A methionine on a surface loop, with a second methionine right beside it, marked the site that a nanobody was modelled to cover on PTS sugar transporter subunit IIA from Holdemanella. The structures were computed rather than measured, and every effect reported here was judged from those predicted interfaces.

Target sequence: MLSIFKRKEKEVNTVVCSDDEFVAVANGTLVPLESVSDPAFASKMMGDGIAIELSEGTICAPCNGTLDVAYPTGHAFGITRNDGVGMIIHIGVNTVESNGKGFEVLASQGQTVKAGDPLVKVDLKTLSKKYDMVTMLIVTDPNEKEISFIDCQEVKKGQVISK

Starting nanobody: QVQLVESGGGSAQPGGSLRLSCAVSGSIHKYDNMGWFRQAPGKQRELVARISSRGRYTNYADSVKGRFTISRDNGWNTVYLQSNSLKPEDSAVYYCNVLQINEKTFSWTSYWGQGTQVTVSS

Co-folded model of the target and the binder:
Amino acid sequence: MLSIFKRKEKEVNTVVCSDDEFVAVANGTLVPLESVSDPAFASKMMGDGIAIELSEGTICAPCNGTLDVAYPTGHAFGITRNDGVGMIIHIGVNTVESNGKGFEVLASQGQTVKAGDPLVKVDLKTLSKKYDMVTMLIVTDPNEKEISFIDCQEVKKGQVISK
Amino acid sequence: QVQLVESGGGSAQPGGSLRLSCAVSGSIHKYDNMGWFRQAPGKQRELVARISSRGRYTNYADSVKGRFTISRDNGWNTVYLQSNSLKPEDSAVYYCNVLQINEKTFSWTSYWGQGTQVTVSS
Repeated sequence: MLSIFKRKEKEVNTVVCSDDEFVAVANGTLVPLESVSDPAFASKMMGDGIAIELSEGTICAPCNGTLDVAYPTGHAFGITRNDGVGMIIHIGVNTVESNGKGFEVLASQGQTVKAGDPLVKVDLKTLSKKYDMVTMLIVTDPNEKEISFIDCQEVKKGQVISK
Repeated sequence: QVQLVESGGGSAQPGGSLRLSCAVSGSIHKYDNMGWFRQAPGKQRELVARISSRGRYTNYADSVKGRFTISRDNGWNTVYLQSNSLKPEDSAVYYCNVLQINEKTFSWTSYWGQGTQVTVSS
């Protein structure tokens, strides 16, 4: 007897997030943005934010909102939170150079998302051989709100990281 | 090819003001990010203030919040730093920076000016 089909199990997103919160996009360690290896991010010339050293490769939406930009290379995403705050998620340093290798994009540009919804699968093992895979969360539009993050620590995917 | 020319530096007394200007010439898009950095002797270059594309959002170093104001004139491709309530610790060479972002690829190029000296007497 051959079992040639498994039904695709529906992934149930159990993340609880208010419309004014951000959550960790993956399991990992929060690190200061100033500590990343790319000067454009570390200097905050791209904007203020926080970074995460990834311990897993499935990256989720950091908030409830709209996915404004999903780059076909999978290395960056732009999201507008439901209260109007804009964020860029940039996965790794110089990872646009992979031309999509090691990235499996799971979300579509224009999609409404909830915090915890998957955006991209990242082959960390392969990509880490060539790239620093630190992932930057950059506030591009604070929409007149104060945005701050918890102290740098180990975090789990979907854990609230905003204050 | 982008060229940046800073002006408005010079000497000030504590509590004084200076207005720095950066004229941007060449092929520049009104959506590029612009900022000011500074470097004191023996220190690393640090961000002072940044203004985002379209000029809607600003960020400041903690040491200058409430005292310095960044702005831009999109019609003249100029960025300004109004530096009020100056302190001796604000003495540094100030550099203009333009970060030109290609939104289709999310890649960028950074351009720097030659710097202008600000000296606040102690």

Residues were numbered sequentially along each chain, not by an antibody scheme. In the starting model, the binder surrounded target M45 with framework residues F37 and L47, CDR2 residue R50 and CDR3 residue L99. Binder L99, I101, F106 and W108 met the neighbouring target M46. Each candidate was built from, and compared with, the best design so far, called the reference.

## Candidate 1: nonpolar residues of CDR3

L99G/I101T/F106V versus the reference: predicted to be far weaker. No reliable binding pose emerged. All three original side chains had touched target M46, with L99 also reaching A40 and M45, and F106 reaching Y71, A76, I88 and H90. Shrinking them together probably removed too much nonpolar surface, although the blame could not be divided.

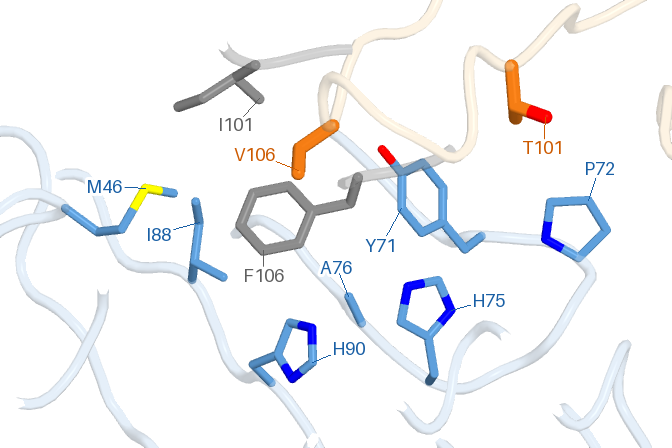
Binder changes F106V and I101T near target M46, Y71, I88 and H90, with old side chains in gray, new ones in orange and target residues in blue. Here and below, any dashes link polar atoms that lie close in one sampled model; the text follows the consensus of the predictions, so the two can differ.

## Candidate 2: positions 50, 97 and 105

Variant R50Y/N97D/T105L had sharply decreased predicted affinity relative to the reference. The model could not place it with confidence. Binder R50 had hydrogen-bonded to the backbone of target M45, N97 had grazed that methionine, and the backbone of T105 had bonded to target H75. Losing the arginine's bond or putting a charge near a nonpolar side chain might each have been costly.

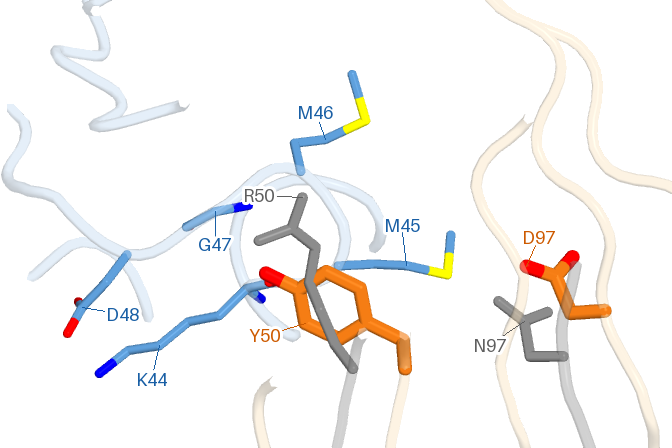
Binder changes R50Y and N97D beside target K44, M45, M46 and G47.

## Candidate 3: position 100

The predicted binding verdict for Q100K was an improvement. Neither glutamine nor lysine kept steady contact with the target, but binder N97 now rested against target M45. An indirect effect on the shape of CDR3 was one possible reading. Q100K was carried into the new reference.

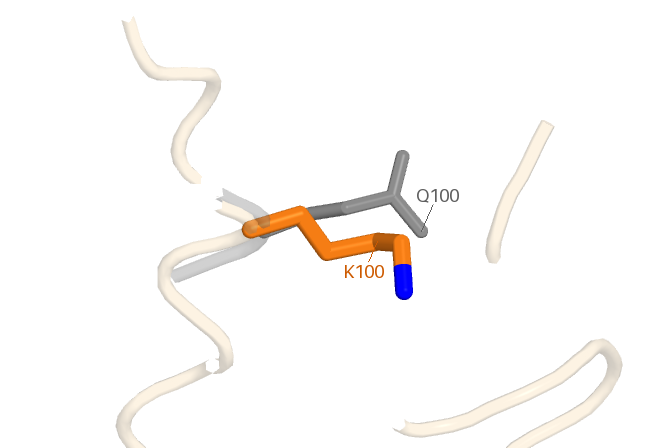
Binder change Q100K, with no target residue close enough to be drawn.

## Candidate 4: CDR1 and position 52

Once Y31G/N33I/S52R was introduced, the nanobody became a tighter binder in the prediction. Binder N33 had touched only target M45, whereas I33 reached M46 too, and isoleucine plausibly suited these nonpolar neighbours better than an amide did. Positions 31 and 52 made no steady contact before or after, and binder Y57 lost touch with target P142. No change could be credited alone, and all three were kept.

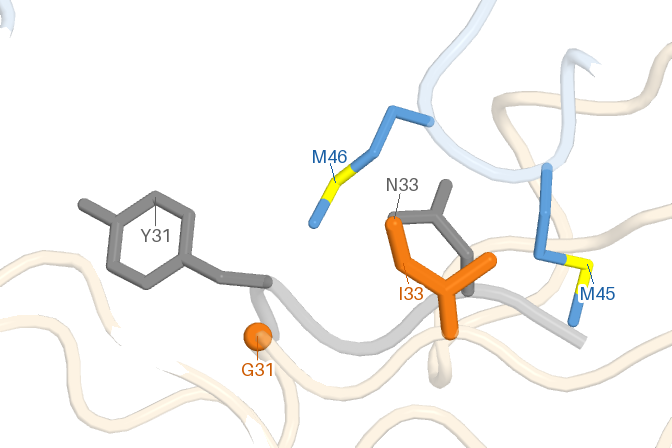
Binder changes N33I and Y31G, shown with target M45 and M46.

## Candidate 5: positions 34, 56 and 104

Predicted binding strength for M34L/R56G/K104E seemed about level with the reference. Old and new residues alike only brushed the target, position 34 at M45 and position 104 at Y71, while position 56 stayed clear. Binder R52 gained a hydrogen bond to the backbone of target M46 and a contact with T140, without evident net benefit. The reference was retained.

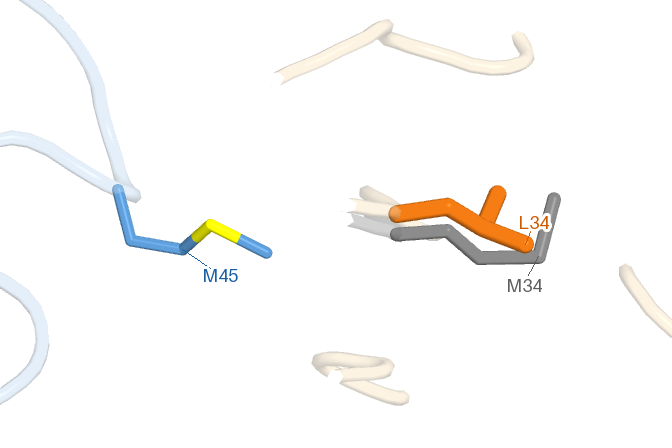
Binder change M34L next to target M45.

## Candidate 6: positions 35, 99 and 103

G35S/L99I/E103G left the nanobody a much weaker predicted binder. No dependable pose was found. Binder G35 had lain at the edge of target M45, where even serine might crowd. Isoleucine branches closer to the backbone than leucine and may have fitted poorly against target A40, M45 and M46. Glycine could also have loosened the loop where the backbone of E103 had bonded to target Y71.

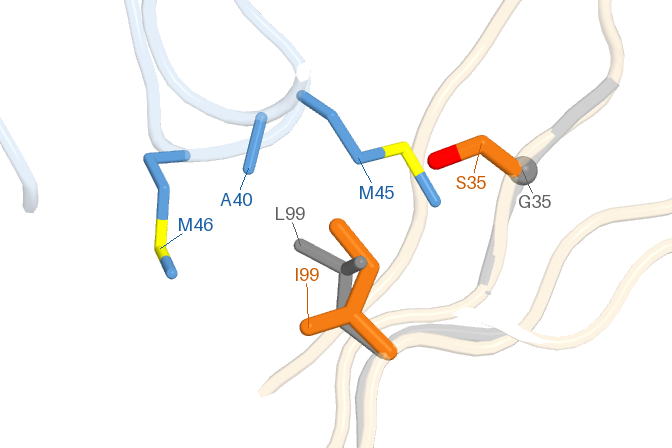
Binder changes L99I and G35S near target A40, M45 and M46, with the variant laid onto the earlier design's pose.

## Candidate 7: positions 33, 50 and 99

I33F/R50Y/L99V, set against the reference, was computed to be far weaker. Binder F33 still touched both methionines, but the shorter V99 kept only target M45, losing A40 and M46. Y50 hydrogen-bonded to the backbone of target K44 instead of M45.

Elsewhere, binder L47 moved from target K44 and M45 to S43, Y57 lost its packing against target D141, and W108 gained a hydrogen bond to target D38. The pose appeared to have shifted, and the new contacts did not compensate.

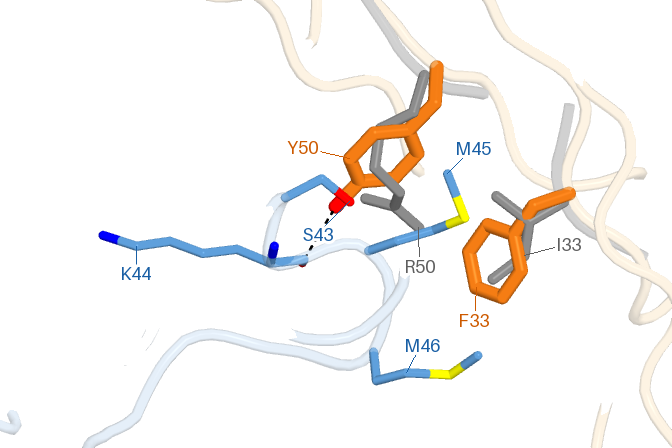
Binder changes R50Y and I33F near target S43, K44, M45 and M46, with the old binder laid onto the new pose.

## Candidate 8: position 34 and the CDR2 loop

Variant M34L/G55D/R56G showed increased predicted affinity relative to the reference. Position 34 still only skimmed target M45, and positions 55 and 56 had no steady contact either way. Binder R52 gained a hydrogen bond to the backbone of target T140, Y57 traded its packing on target D141 for P142, and I33 lost target M46.

A subtle repositioning of CDR2 may have helped. Candidate 5 had shared M34L/R56G but also carried K104E, so the comparison did not isolate G55D. All three changes entered the reference.

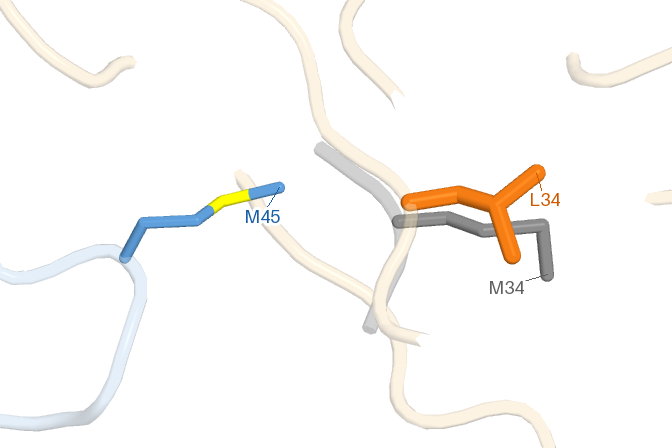
Binder change M34L alongside target M45.

## Candidate 9: serine at position 106

For F106S, the computed verdict was greatly worsened binding. The complex had no trustworthy pose. Binder F106 had nestled among target M46, Y71, A76, I88 and H90, while its backbone bonded to H75. Because this change came alone, it tied the loss to that position, where a small polar serine presumably left a largely nonpolar pocket empty.

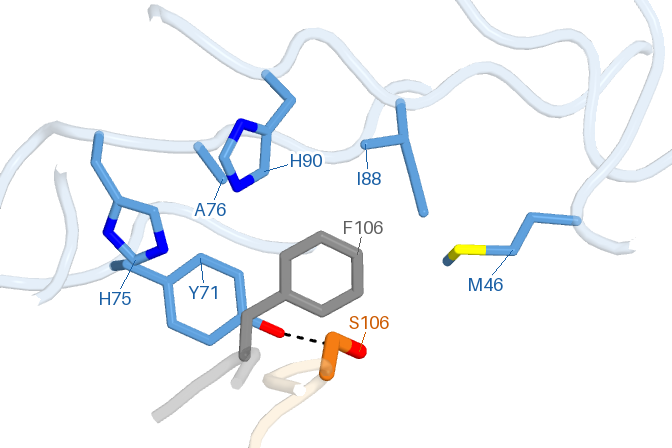
Binder change F106S among target M46, Y71, H75, A76, I88 and H90.

## Candidate 10: isoleucine at position 106

With F106I in place, the nanobody was predicted to become a far weaker binder. Again, the model settled on no convincing pose. Isoleucine preserved the nonpolar character but lacked the reach and flat face of the ring that had lain against target Y71 and H90. Hydrophobicity alone was evidently insufficient.

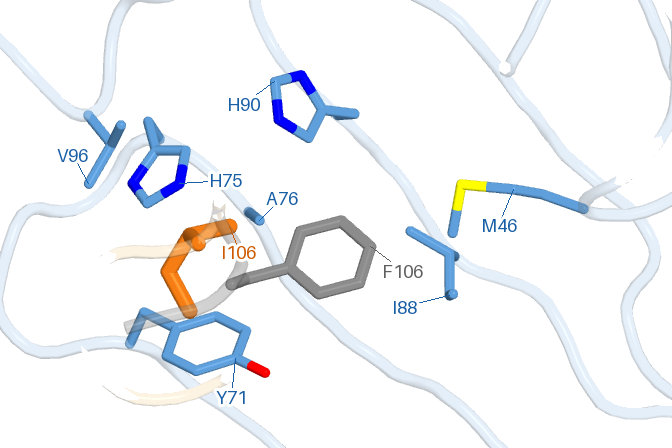
Binder change F106I among target M46, Y71, A76, I88, H90 and V96.

## Candidate 11: positions 34, 106 and 108

Modelled binding strength for L34A/F106P/W108M seemed far lower than for the reference. Its placement on the target was uncertain. Binder L34 had been marginal to the interface, but W108 had covered target A40, F41, M46 and H90. Proline at 106 both removed the aromatic ring and constrained the backbone. Since replacing F106 alone had been so damaging, the cost of W108M remained unknown.

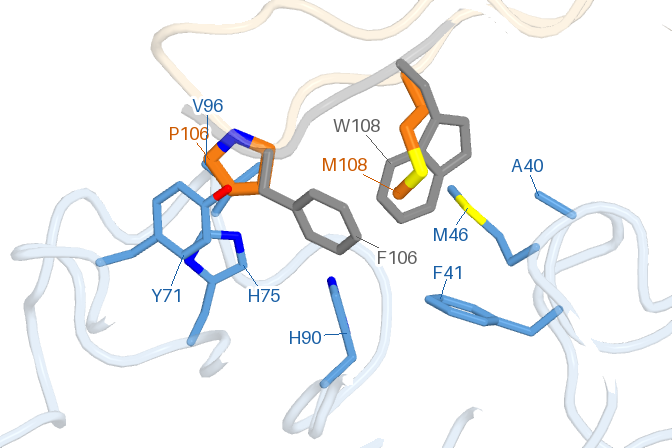
Binder changes F106P and W108M near target A40, F41, M46, Y71 and H90, with the variant laid onto the earlier design's pose.

## Candidate 12: positions 50, 57 and 104

R50Y/Y57R/K104F left the nanobody a far weaker binder in the model. Binder Y50 still touched target M45 but lacked the arginine's bond to its backbone. R57 made no steady contact where tyrosine had leaned on target P142, and F104, like lysine, only grazed target Y71. Binder L47 also lost target K44. Every candidate containing R50Y had fared badly, which implicated that change without isolating it.

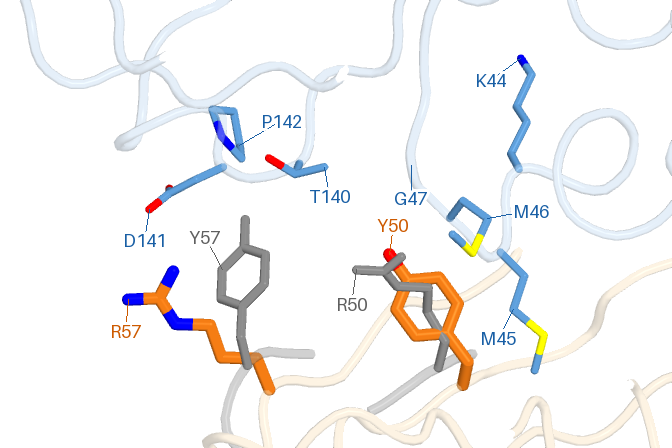
Binder changes R50Y and Y57R near target M45, G47, T140, D141 and P142.

## Candidate 13: positions 57, 101 and 106

Y57W/I101M/F106L compared with the reference: much weaker, by prediction. No credible pose was obtained. The original residues had met target P142, M46 and the pocket beside Y71, respectively, and all the replacements were broadly hydrophobic. The missing ring at 106 was the likeliest cause, so little could be learned about the other two changes.

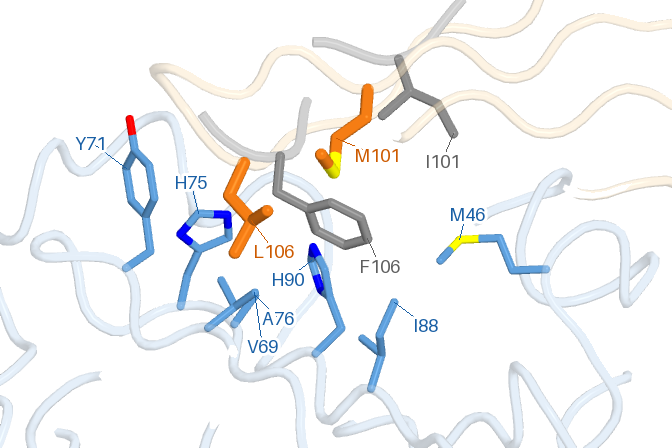
Binder changes F106L and I101M near target M46, Y71, A76, I88 and H90.

## Candidate 14: positions 33, 57 and 108

Variant I33H/Y57F/W108H had decreased computed affinity relative to the reference. Binder H33 and F57 kept their contacts with target M45 and P142. H108 retained target A40, F41 and M46 and gained a hydrogen bond to D38, but lost H90. The backbone of binder F106 no longer bonded to target H75.

Binder R52 and R54 formed salt bridges with target D141, although binder D55 brought a like charge close to it. The added polar contacts apparently failed to offset that repulsion and the reduced nonpolar cover.

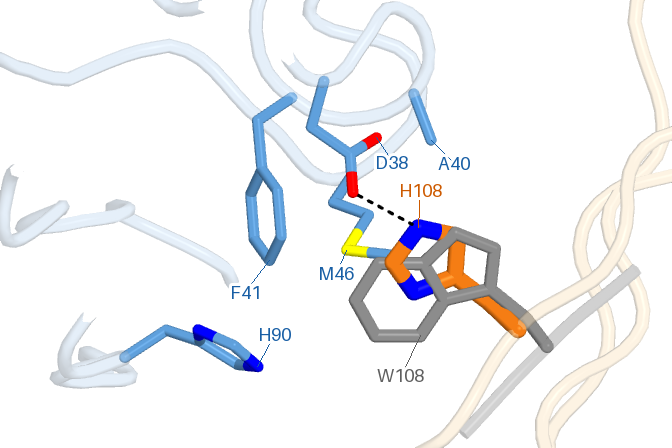
Binder change W108H near target D38, A40, F41, M46 and H90.

## Candidate 15: charges at positions 52, 103 and 104

The predicted verdict on R52L/E103R/K104D was roughly steady binding. Binder R103 kept the hydrogen bond to target Y71, as suited a bond made through the binder's backbone, and position 104 still only brushed Y71. L52 lost the bond to target T140, while binder I33 regained target M46. Both charge reversals seemed tolerated in this combination, but the reference stayed.

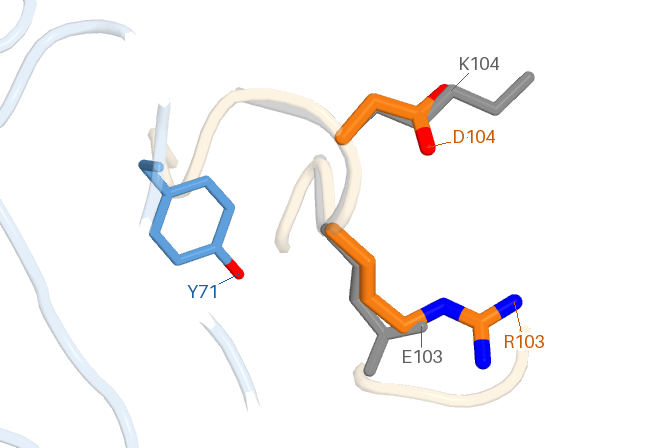
Binder changes E103R and K104D beside target Y71.

## The resulting design

Candidate 8 was the best overall, carrying Y31G/N33I/M34L/S52R/G55D/R56G/Q100K. It had a confidently modelled interface and was predicted to bind far better than the starting nanobody.

Final sequence: QVQLVESGGGSAQPGGSLRLSCAVSGSIHKGDILGWFRQAPGKQRELVARIRSRDGYTNYADSVKGRFTISRDNGWNTVYLQSNSLKPEDSAVYYCNVLKINEKTFSWTSYWGQGTQVTVSS

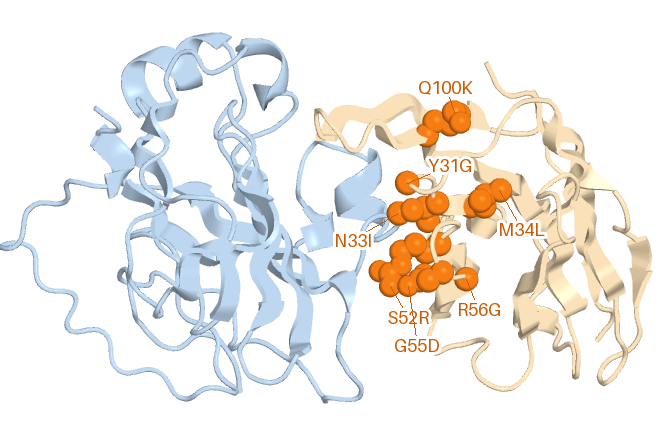
The whole final complex, with the target in pale blue, the binder in pale orange and side chains that differ from the start as orange spheres.

## What the target wanted from a binder

The predictions favored close, mostly nonpolar cover over target M45 and M46, supplied by binder I33, F37, L47, L99, I101 and W108. The clearest requirement was phenylalanine at 106, in the pocket lined by target M46, Y71, A76, I88 and H90. Serine and isoleucine each caused a large predicted loss there, and no other aromatic residue was tried.

On evidence from combined changes, the predictions also favored leucine at 99, tryptophan at 108 against target A40 and F41, and arginine at 50 to bond with the backbone of target M45. CDR3 met target Y71 and H75 through backbone hydrogen bonds, and the side chains at 103 and 104 appeared free to vary.

Predicted gains came from changes around this core, often at positions with no steady target contact. The things to avoid were removing the ring at 106, shrinking or reshaping the nonpolar side chains over the methionines, placing tyrosine at 50, and counting on extra polar contacts to repay lost packing.